Reshaping a minibinder against PTS sugar transporter subunit IIA

The starting design was a 77-residue minibinder that laid its first helix across PTS sugar transporter subunit IIA from Lactobacillales. All structures and binding changes here were computed and scored by a model, with nothing measured experimentally.

Target: MIDSDVIHKEIIFLNKELDNKISIVDYILEEAKKNNLISVKDDLKKAVLEREEQISTSIGFDIAMPHGKSDTVLQPFVAFLRTKEGIYWDKDSDETVRMIFLIAVPSENKDNMHLKFISEISKKLLDDEFRQKLLTEENENEVYKLLQSIKQK

Starting binder: QEEKDEKIEEIFEKLKEIVKKIEAELRIVLIILVEAEEDDGDFEEFIKKFDRFYKLYLEAKKELYEFLDKIAEKNNQ

Backbone model:
Amino acid sequence: MIDSDVIHKEIIFLNKELDNKISIVDYILEEAKKNNLISVKDDLKKAVLEREEQISTSIGFDIAMPHGKSDTVLQPFVAFLRTKEGIYWDKDSDETVRMIFLIAVPSENKDNMHLKFISEISKKLLDDEFRQKLLTEENENEVYKLLQSIKQK
Amino acid sequence: QEEKDEKIEEIFEKLKEIVKKIEAELRIVLIILVEAEEDDGDFEEFIKKFDRFYKLYLEAKKELYEFLDKIAEKNNQ
């Protein structure tokens, strides 16, 4: 279950002109480091990109859910980034992505919290109305409130 | 006749939306299984079976969409 402790306004990004998986992950993790959510960017970046190579985290509906575990994650978090234009997340796919949820947890985490985050986020994202609100909302505080609403048991 | 064409198009769009949601669920299951394999190892056979199912789903989707396109072409001449 996602709660308010994992959603941070400082890692909500709207209308970014980033256009590929690696630059998006790098940008999010650099900002997470600036905000003391991780101690070392490159360790988590490697974990996220290695998992992405095992299986793509693009789930359709313009959504990707990159995720990783690392001892360098100081507290679990979910970052949200929306690109200005659809971007190609996977090399040989004609599908685009606009919304990226990056999920990070410490290597030792209770109750498989990354699986819970993936499940809860994906359930909410299959709701057409919720997805449309996230795609179109331009106010960061309203996006924050929308993301906090995912957490209900 | 024109009303029939509009109903057919509406049905196709609804069907495609259902297919998109099913596919998203299948991708999410695969993502979760890969995470679960890291700790247990017992999921490797499950992942192989589910991956094969997912590939069969993709073939069925392709055949379905080709069939829908063929019907749409006949209705438009």
């Amino acid at each position: 279950m996602i709660d308010s402790d994992v959603i941070h306004k400082e890692i909500i990004f709207l209308n970014k002109e980033l256009d590929n998986k690696i630059s998006i992950v790098d940008y999010i993790l650099e900002e997470a480091k600036k905000n003391n959510l991780i101690s070392v960017k490159d360790d988590l970046k490697k974990a996220v990109l290695e998992r992405e190579e095992q299986i793509s985290t693009s789930i359709g509906f313009d959504i990707a859910m990159p995720h990783g575990k690392s001892d360098t994650v100081l507290q679990p978090f979910v970052a949200f980034l929306r690109t200005k234009e659809g971007i190609y997340w996977d090399k040989d796919s004609d599908e685009t992505v606009r919304m990226i949820f990056l999920i990070a947890v410490p290597s030792e985490n209770k109750d498989n919290m990354h699986l819970k985050f993936i499940s809860e986020i994906s359930k909410k994202l299959l709701d057409d109305e919720f997805r449309q609100k996230l795609l179109t909302e331009e106010n960061e505080n309203e996006v924050y409130k929308l993301l906090q609403s995912i957490k209900q048991k | 006749q024109e009303e029939k064409d509009e109903k057919i198009e509406e049905i196709f769009e609804k069907l495609k939306e259902i297919v998109k949601k099913i596919e998203a669920e299948l991708r999410i299951v695969l993502i979760i299984l890969v995470e679960a394999e890291e700790d247990d190892g017992d999921f490797e056979e499950f992942i192989k079976k589910f991956d094969r199912f997912y590939k069969l789903y993709l073939e069925a989707k392709k055949e379905l969409y080709e069939f829908l396109d063929k019907i749409a072409e006949k209705n438009n001449q």

At one end of the interface, binder K20, K21 and A24 gathered around target F61, K21 formed a salt bridge with target D128, and E25 touched target L126. In the middle, binder R27 lay against target I59, hydrogen-bonded to the S58 backbone and paired with E95, while binder I28 and I31 supplied nonpolar surface. At the other end, binder E35 paired with target R51 and hydrogen-bonded to H67 and H114. Each step made several binder replacements in the best design so far, so the explanations are inferences.

1. E17→D, I31→Q, E35→P and E38→R decreased predicted affinity. Q31 found the backbone of target T57, but positions 35 and 38 lost their salt bridges to target R51. Proline also gave up the histidine hydrogen bonds and may have strained the helix.

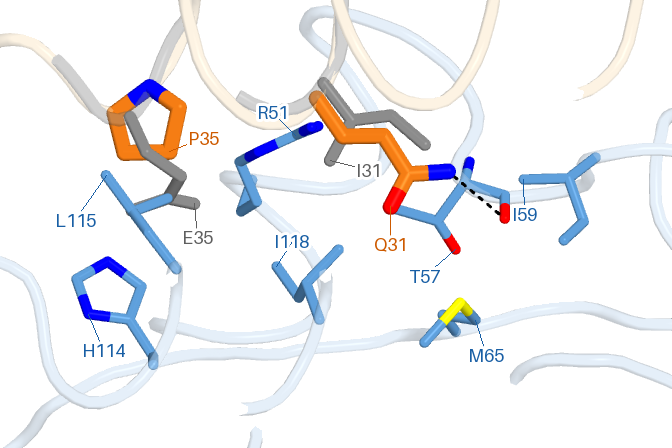
I31→Q and E35→P near target R51, T57 and H114, with old side chains gray, new ones orange and target residues blue. Only one of the repeated predictions is pictured each time, with dashes for its possible hydrogen bonds; the description keeps to bonds found in a majority of the models.

2. K21→I, R27→W, I31→H and E35→Q were far inferior by the score. The model could not place the binder reliably, plausibly because the charged partners of target D128, E95 and R51 were removed together.

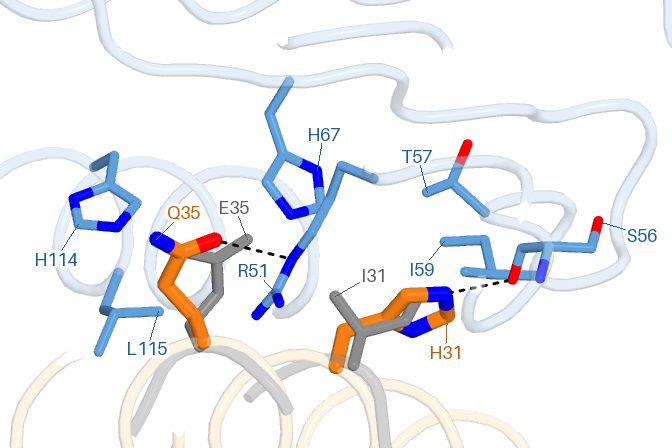
E35→Q and I31→H beside target R51, T57 and H67.

3. With E23→Q, I31→H, I32→M and E35→W, predicted affinity fell sharply. No dependable arrangement emerged. Bulky, neutral tryptophan probably could not stand in for the carboxylate among target R51, H67 and H114.

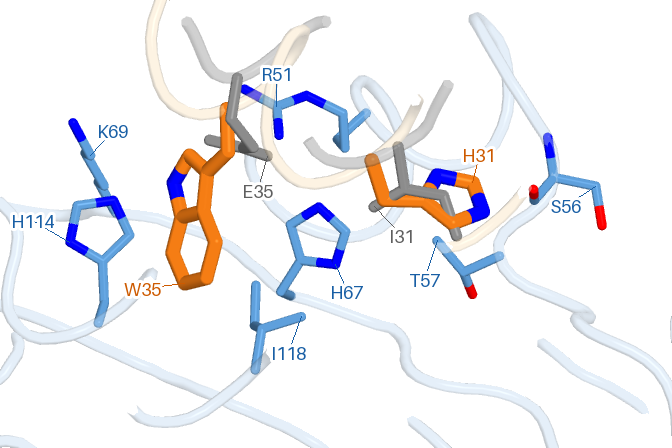
E35→W and I31→H with target R51, H67 and H114.

4. K21→N, E23→K, R27→Y and L30→A brought a large decrease in predicted affinity and left the docking uncertain. Removing binder E23 should have eased repulsion from target E95, but any benefit seems to have been outweighed by losing the K21 and R27 salt bridges and shortening L30, which had touched target I55.

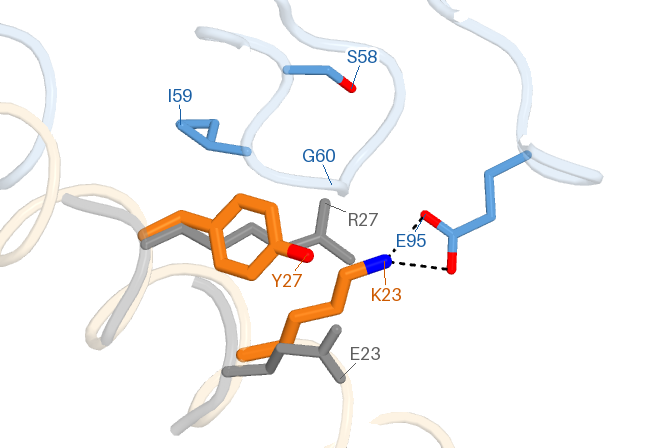
R27→Y and E23→K near target S58, I59 and E95.

5. E17→A, E23→R, R27→N and E35→D scored far below the starting design. There was no trustworthy placement to inspect. Aspartate preserved the charge at 35, so the loss of R27 is a likelier cause, and an arginine at 23 did not rescue the combination.

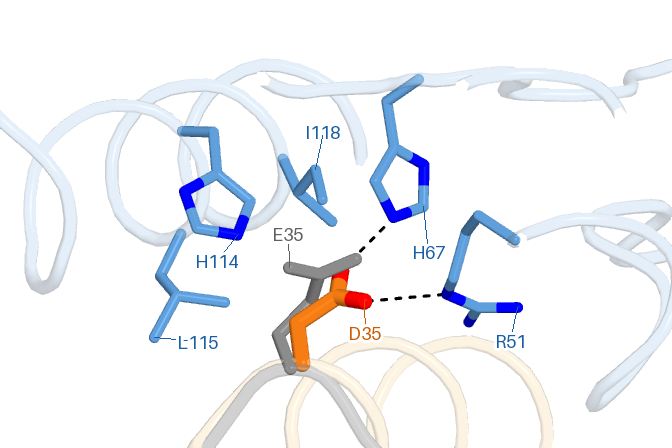
E35→D among target R51, H67 and H114.

6. A24→Y, E25→I, I31→S and V34→Q were inferior by the score. Y24 reached beyond target F61 to I59, S122 and L126, and Q34 hydrogen-bonded to target Q54. However, S31 traded packing against target T57 and I118 for a hydrogen bond to R51. Binder E35 also lost target H114 and binder E38 lost its salt bridge, perhaps outweighing the gains.

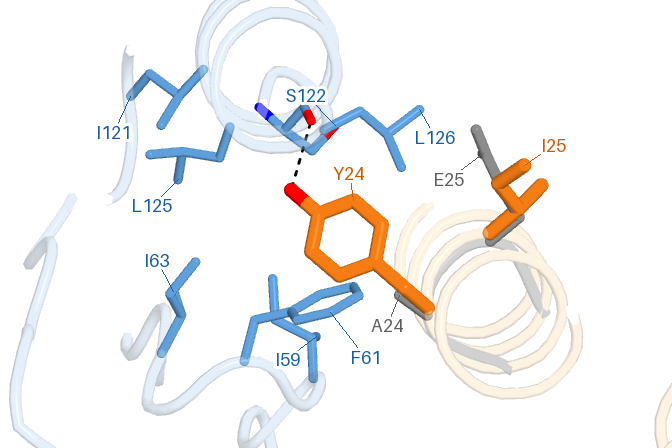
A24→Y and E25→I against target F61, S122 and L126.

7. After E23→D, E25→K, R27→Y and E35→R, predicted affinity dropped steeply. The binding mode was unresolved, but in the original orientation R35 would have faced the like charge of target R51, and Y27 could not have formed a salt bridge with target E95.

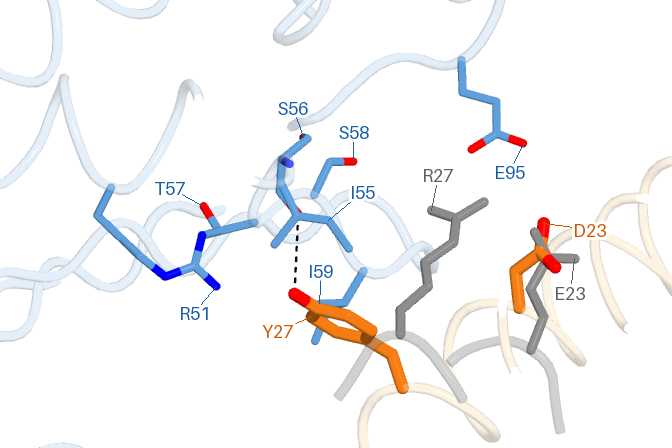
R27→Y and E23→D alongside target S58, I59 and E95.

8. D5→K, K20→N, I28→T and E38→Q lowered predicted affinity, so the starting design remained the best so far. The smaller, more polar T28 kept target S122 but lost I59, and Q38 touched target R51 without a charge pair. N20 still met target F61, while position 5 stayed out of contact.

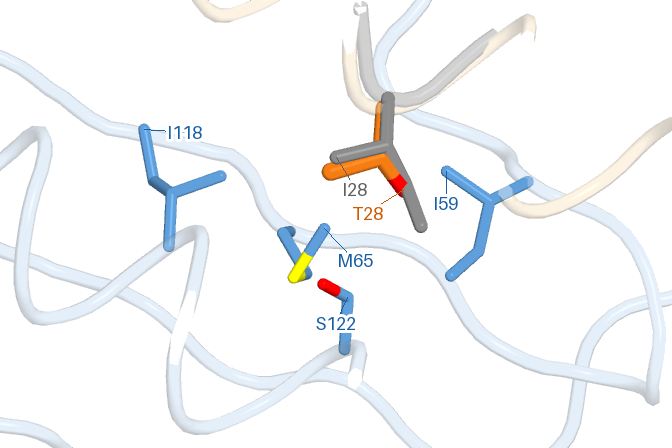
I28→T near target I59, I118 and S122.

9. A24→L, V34→H, E35→D and I47→F increased predicted affinity, and all were carried forward. Where alanine had met only target F61, L24 also covered I59 and L126, a natural fit for a hydrophobic side chain. H34 kept valine's contacts with target R51 and I55 and added a hydrogen bond to Q54. F47 reached target I55 from the second helix. The shorter D35 held target R51 and H67 but not H114, and binder E38 lost its salt bridge. Broader packing around a preserved acid may explain the gain, though no replacement was isolated.

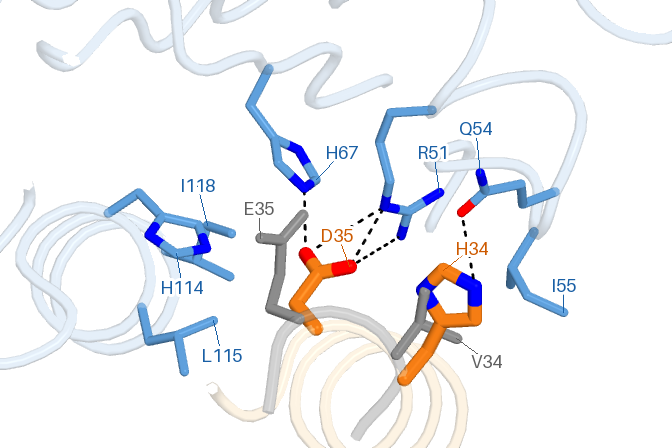
E35→D and V34→H beside target R51, Q54, I55 and H67.

10. L24→F, R27→I, I32→V and F47→I were far inferior to the new best design by the score. F24 added target S122 and L125, but I27 kept only target I59, giving up S58 and E95. V32 drew back from target L115 and I47 no longer reached target I55, so the losses were widely spread.

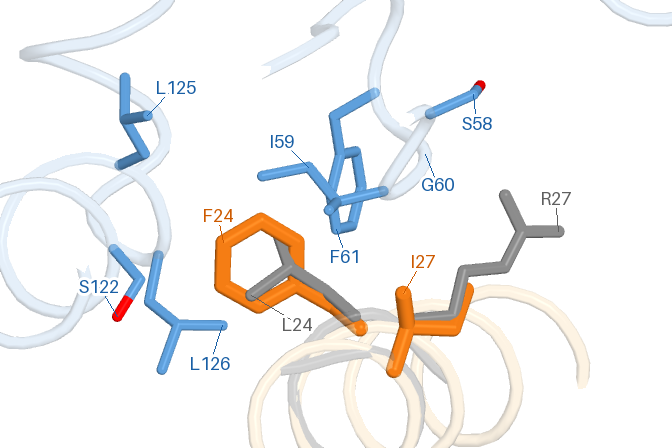
L24→F and R27→I with target S58, I59, F61 and L126.

11. R27→N, I28→L, E37→K and F47→Q greatly decreased predicted affinity. N27 hydrogen-bonded to the backbone of target I59 but lost S58 and E95. L28 shifted from target I59 toward S119, suggesting that side-chain shape matters here. Q47 lost target I55, and position 37 made no lasting contact either way.

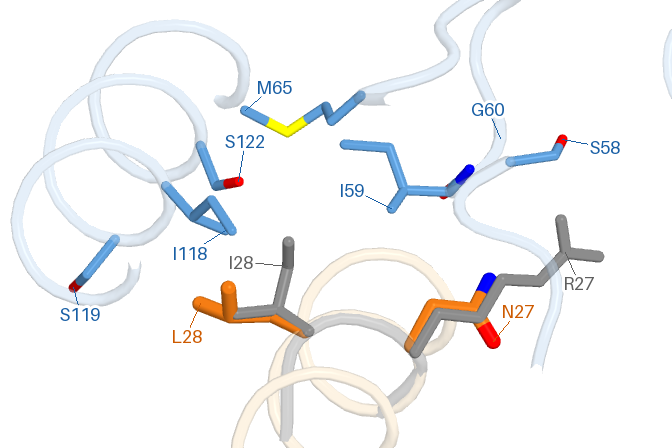
R27→N and I28→L around target I59, I118, S119 and S122.

12. For E25→S, R27→E, H34→D and A36→L, predicted affinity was much lower. The model settled on no convincing complex. Reversing the charge at 27 would have set an acid beside target E95, probably turning attraction into repulsion.

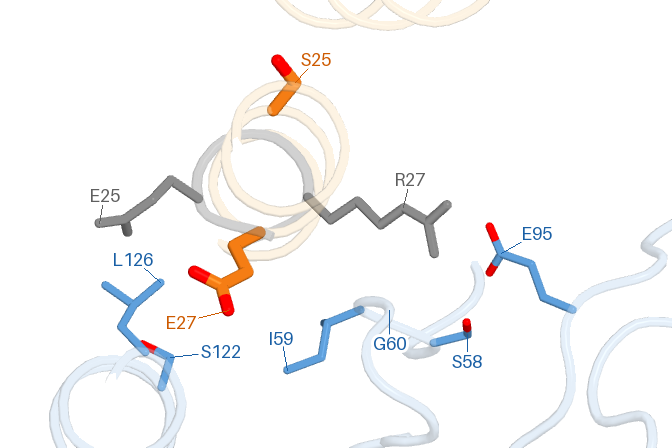
R27→E and E25→S, overlaid on the earlier design's pose, near target S58, E95 and L126.

13. K20→N, E25→N, R27→L and H34→N proved inferior by the score. L27 rested on target I59 without arginine's polar links, and N25 only grazed target L126. N34 kept the hydrogen bond to target Q54 but lacked the ring's contact with R51.

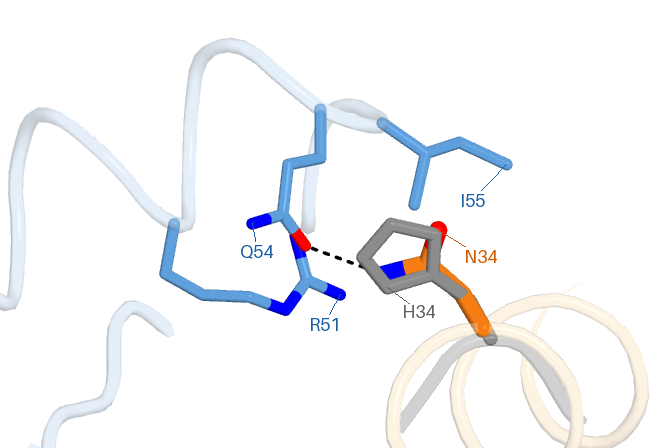
H34→N next to target R51, Q54 and I55.

14. K20→N, K21→R, R27→Q and A36→S cut predicted affinity heavily. With the binder's position in doubt, contacts cannot explain the result, although glutamine lacks the charge that R27 had offered target E95.

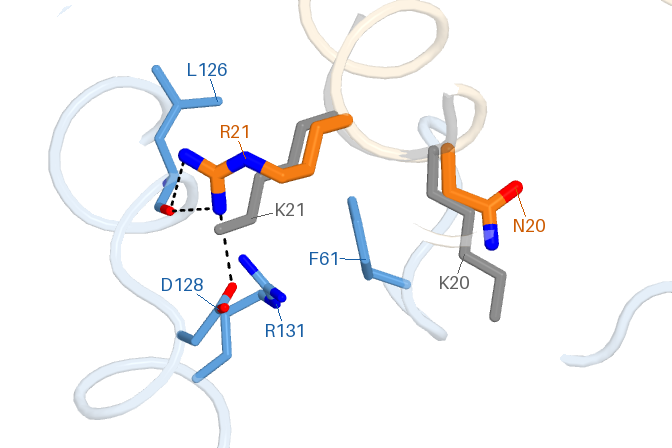
K21→R and K20→N near target F61, L126 and D128.

15. K21→E, E23→I, E25→D and I28→F gave a far inferior score. Even with R27 intact, no reliable complex was predicted. E21 may have repelled target D128, and F28 may have been too large for the space between target I59, I118 and S122.

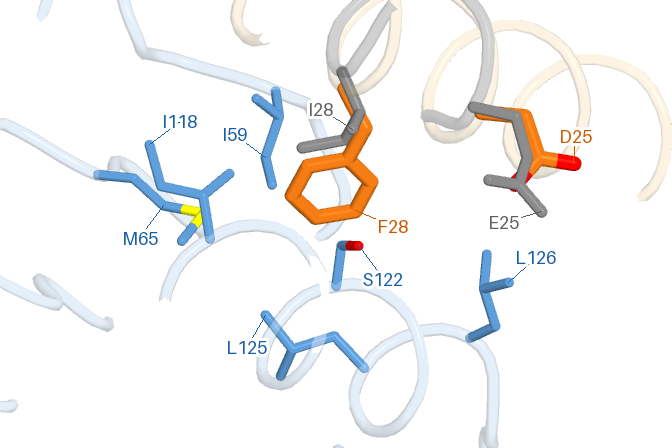
I28→F and E25→D beside target I59, I118, S122 and L126.

16. E23→Q, E25→D, R27→D and I28→A caused a large fall in predicted affinity. Q23 removed a like charge near target E95, but D27 lost the links to target E95 and S58. A28 scarcely reached target I59 and S122, probably leaving the centre underfilled despite extra packing by binder L24 and I32.

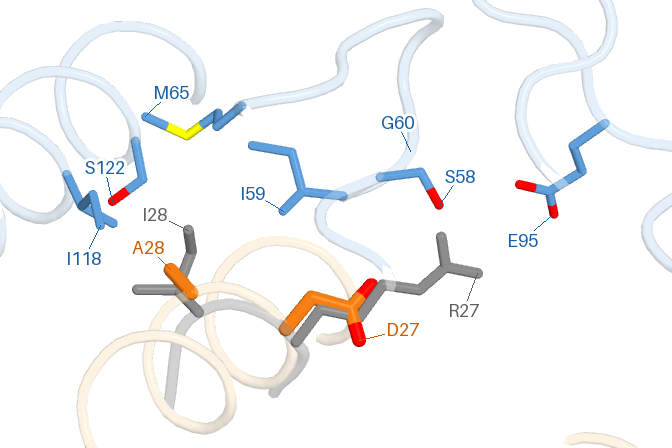
R27→D and I28→A with target S58, I59, E95 and S122.

17. With V19→I, K20→N, E37→G and E63→K, predicted affinity increased, and the replacements were kept. N20 touched target F61 as lysine had, and the other positions had no lasting target contact before or after. Binder D35 gained a hydrogen bond to target H114, possibly through a small shift of the helix. The replaced residues' own contacts do not explain the gain.

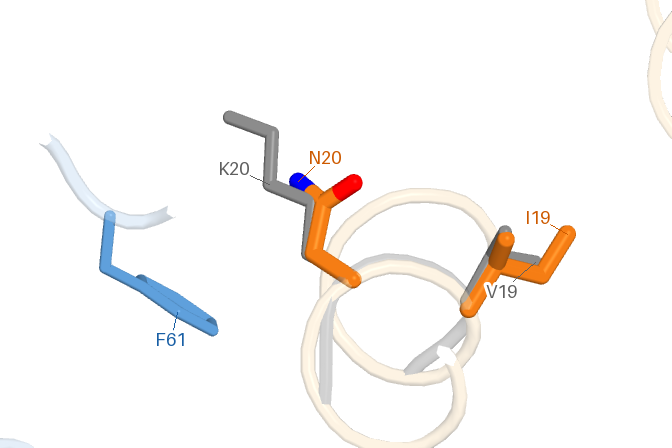
K20→N and V19→I with target F61.

The best design overall came from step 17 and included the replacements of step 9. Its predicted affinity was far above that of the start, and its interface was modelled with confidence.

Final binder: QEEKDEKIEEIFEKLKEIINKIELELRIVLIILHDAGEDDGDFEEFFKKFDRFYKLYLEAKKKLYEFLDKIAEKNNQ

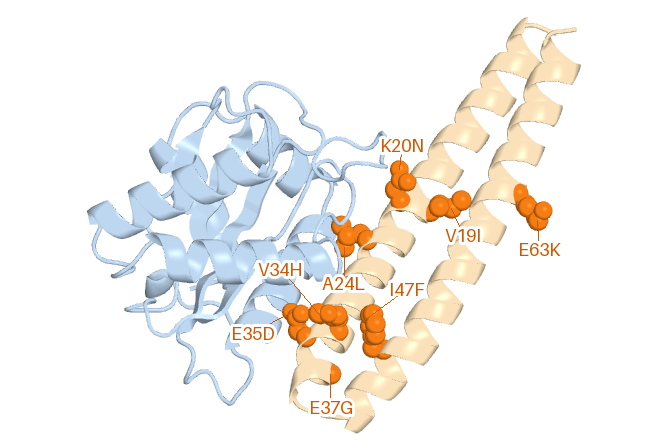
The final complex, with the target pale blue, the binder pale orange and side chains that differ from the start as orange spheres.

For this target, the predictions favor a helix with a hydrophobic centre and complementary charges: K21 for target D128, R27 for target E95 and the S58 backbone, and an acid at 35 for target R51, H67 and H114. The favored packing uses L24 over target I59, F61 and L126, I28 between target I59, I118 and S122, I31 on target T57, and I32 on target L115. Binder H34 and F47 cover target I55, with the histidine also hydrogen-bonding to Q54.

The predictions disfavor replacing R27, removing the acid at 35, reshaping I28 or making position 31 polar. Every variant that did so scored lower, even when it gained contacts elsewhere, although each carried other replacements too.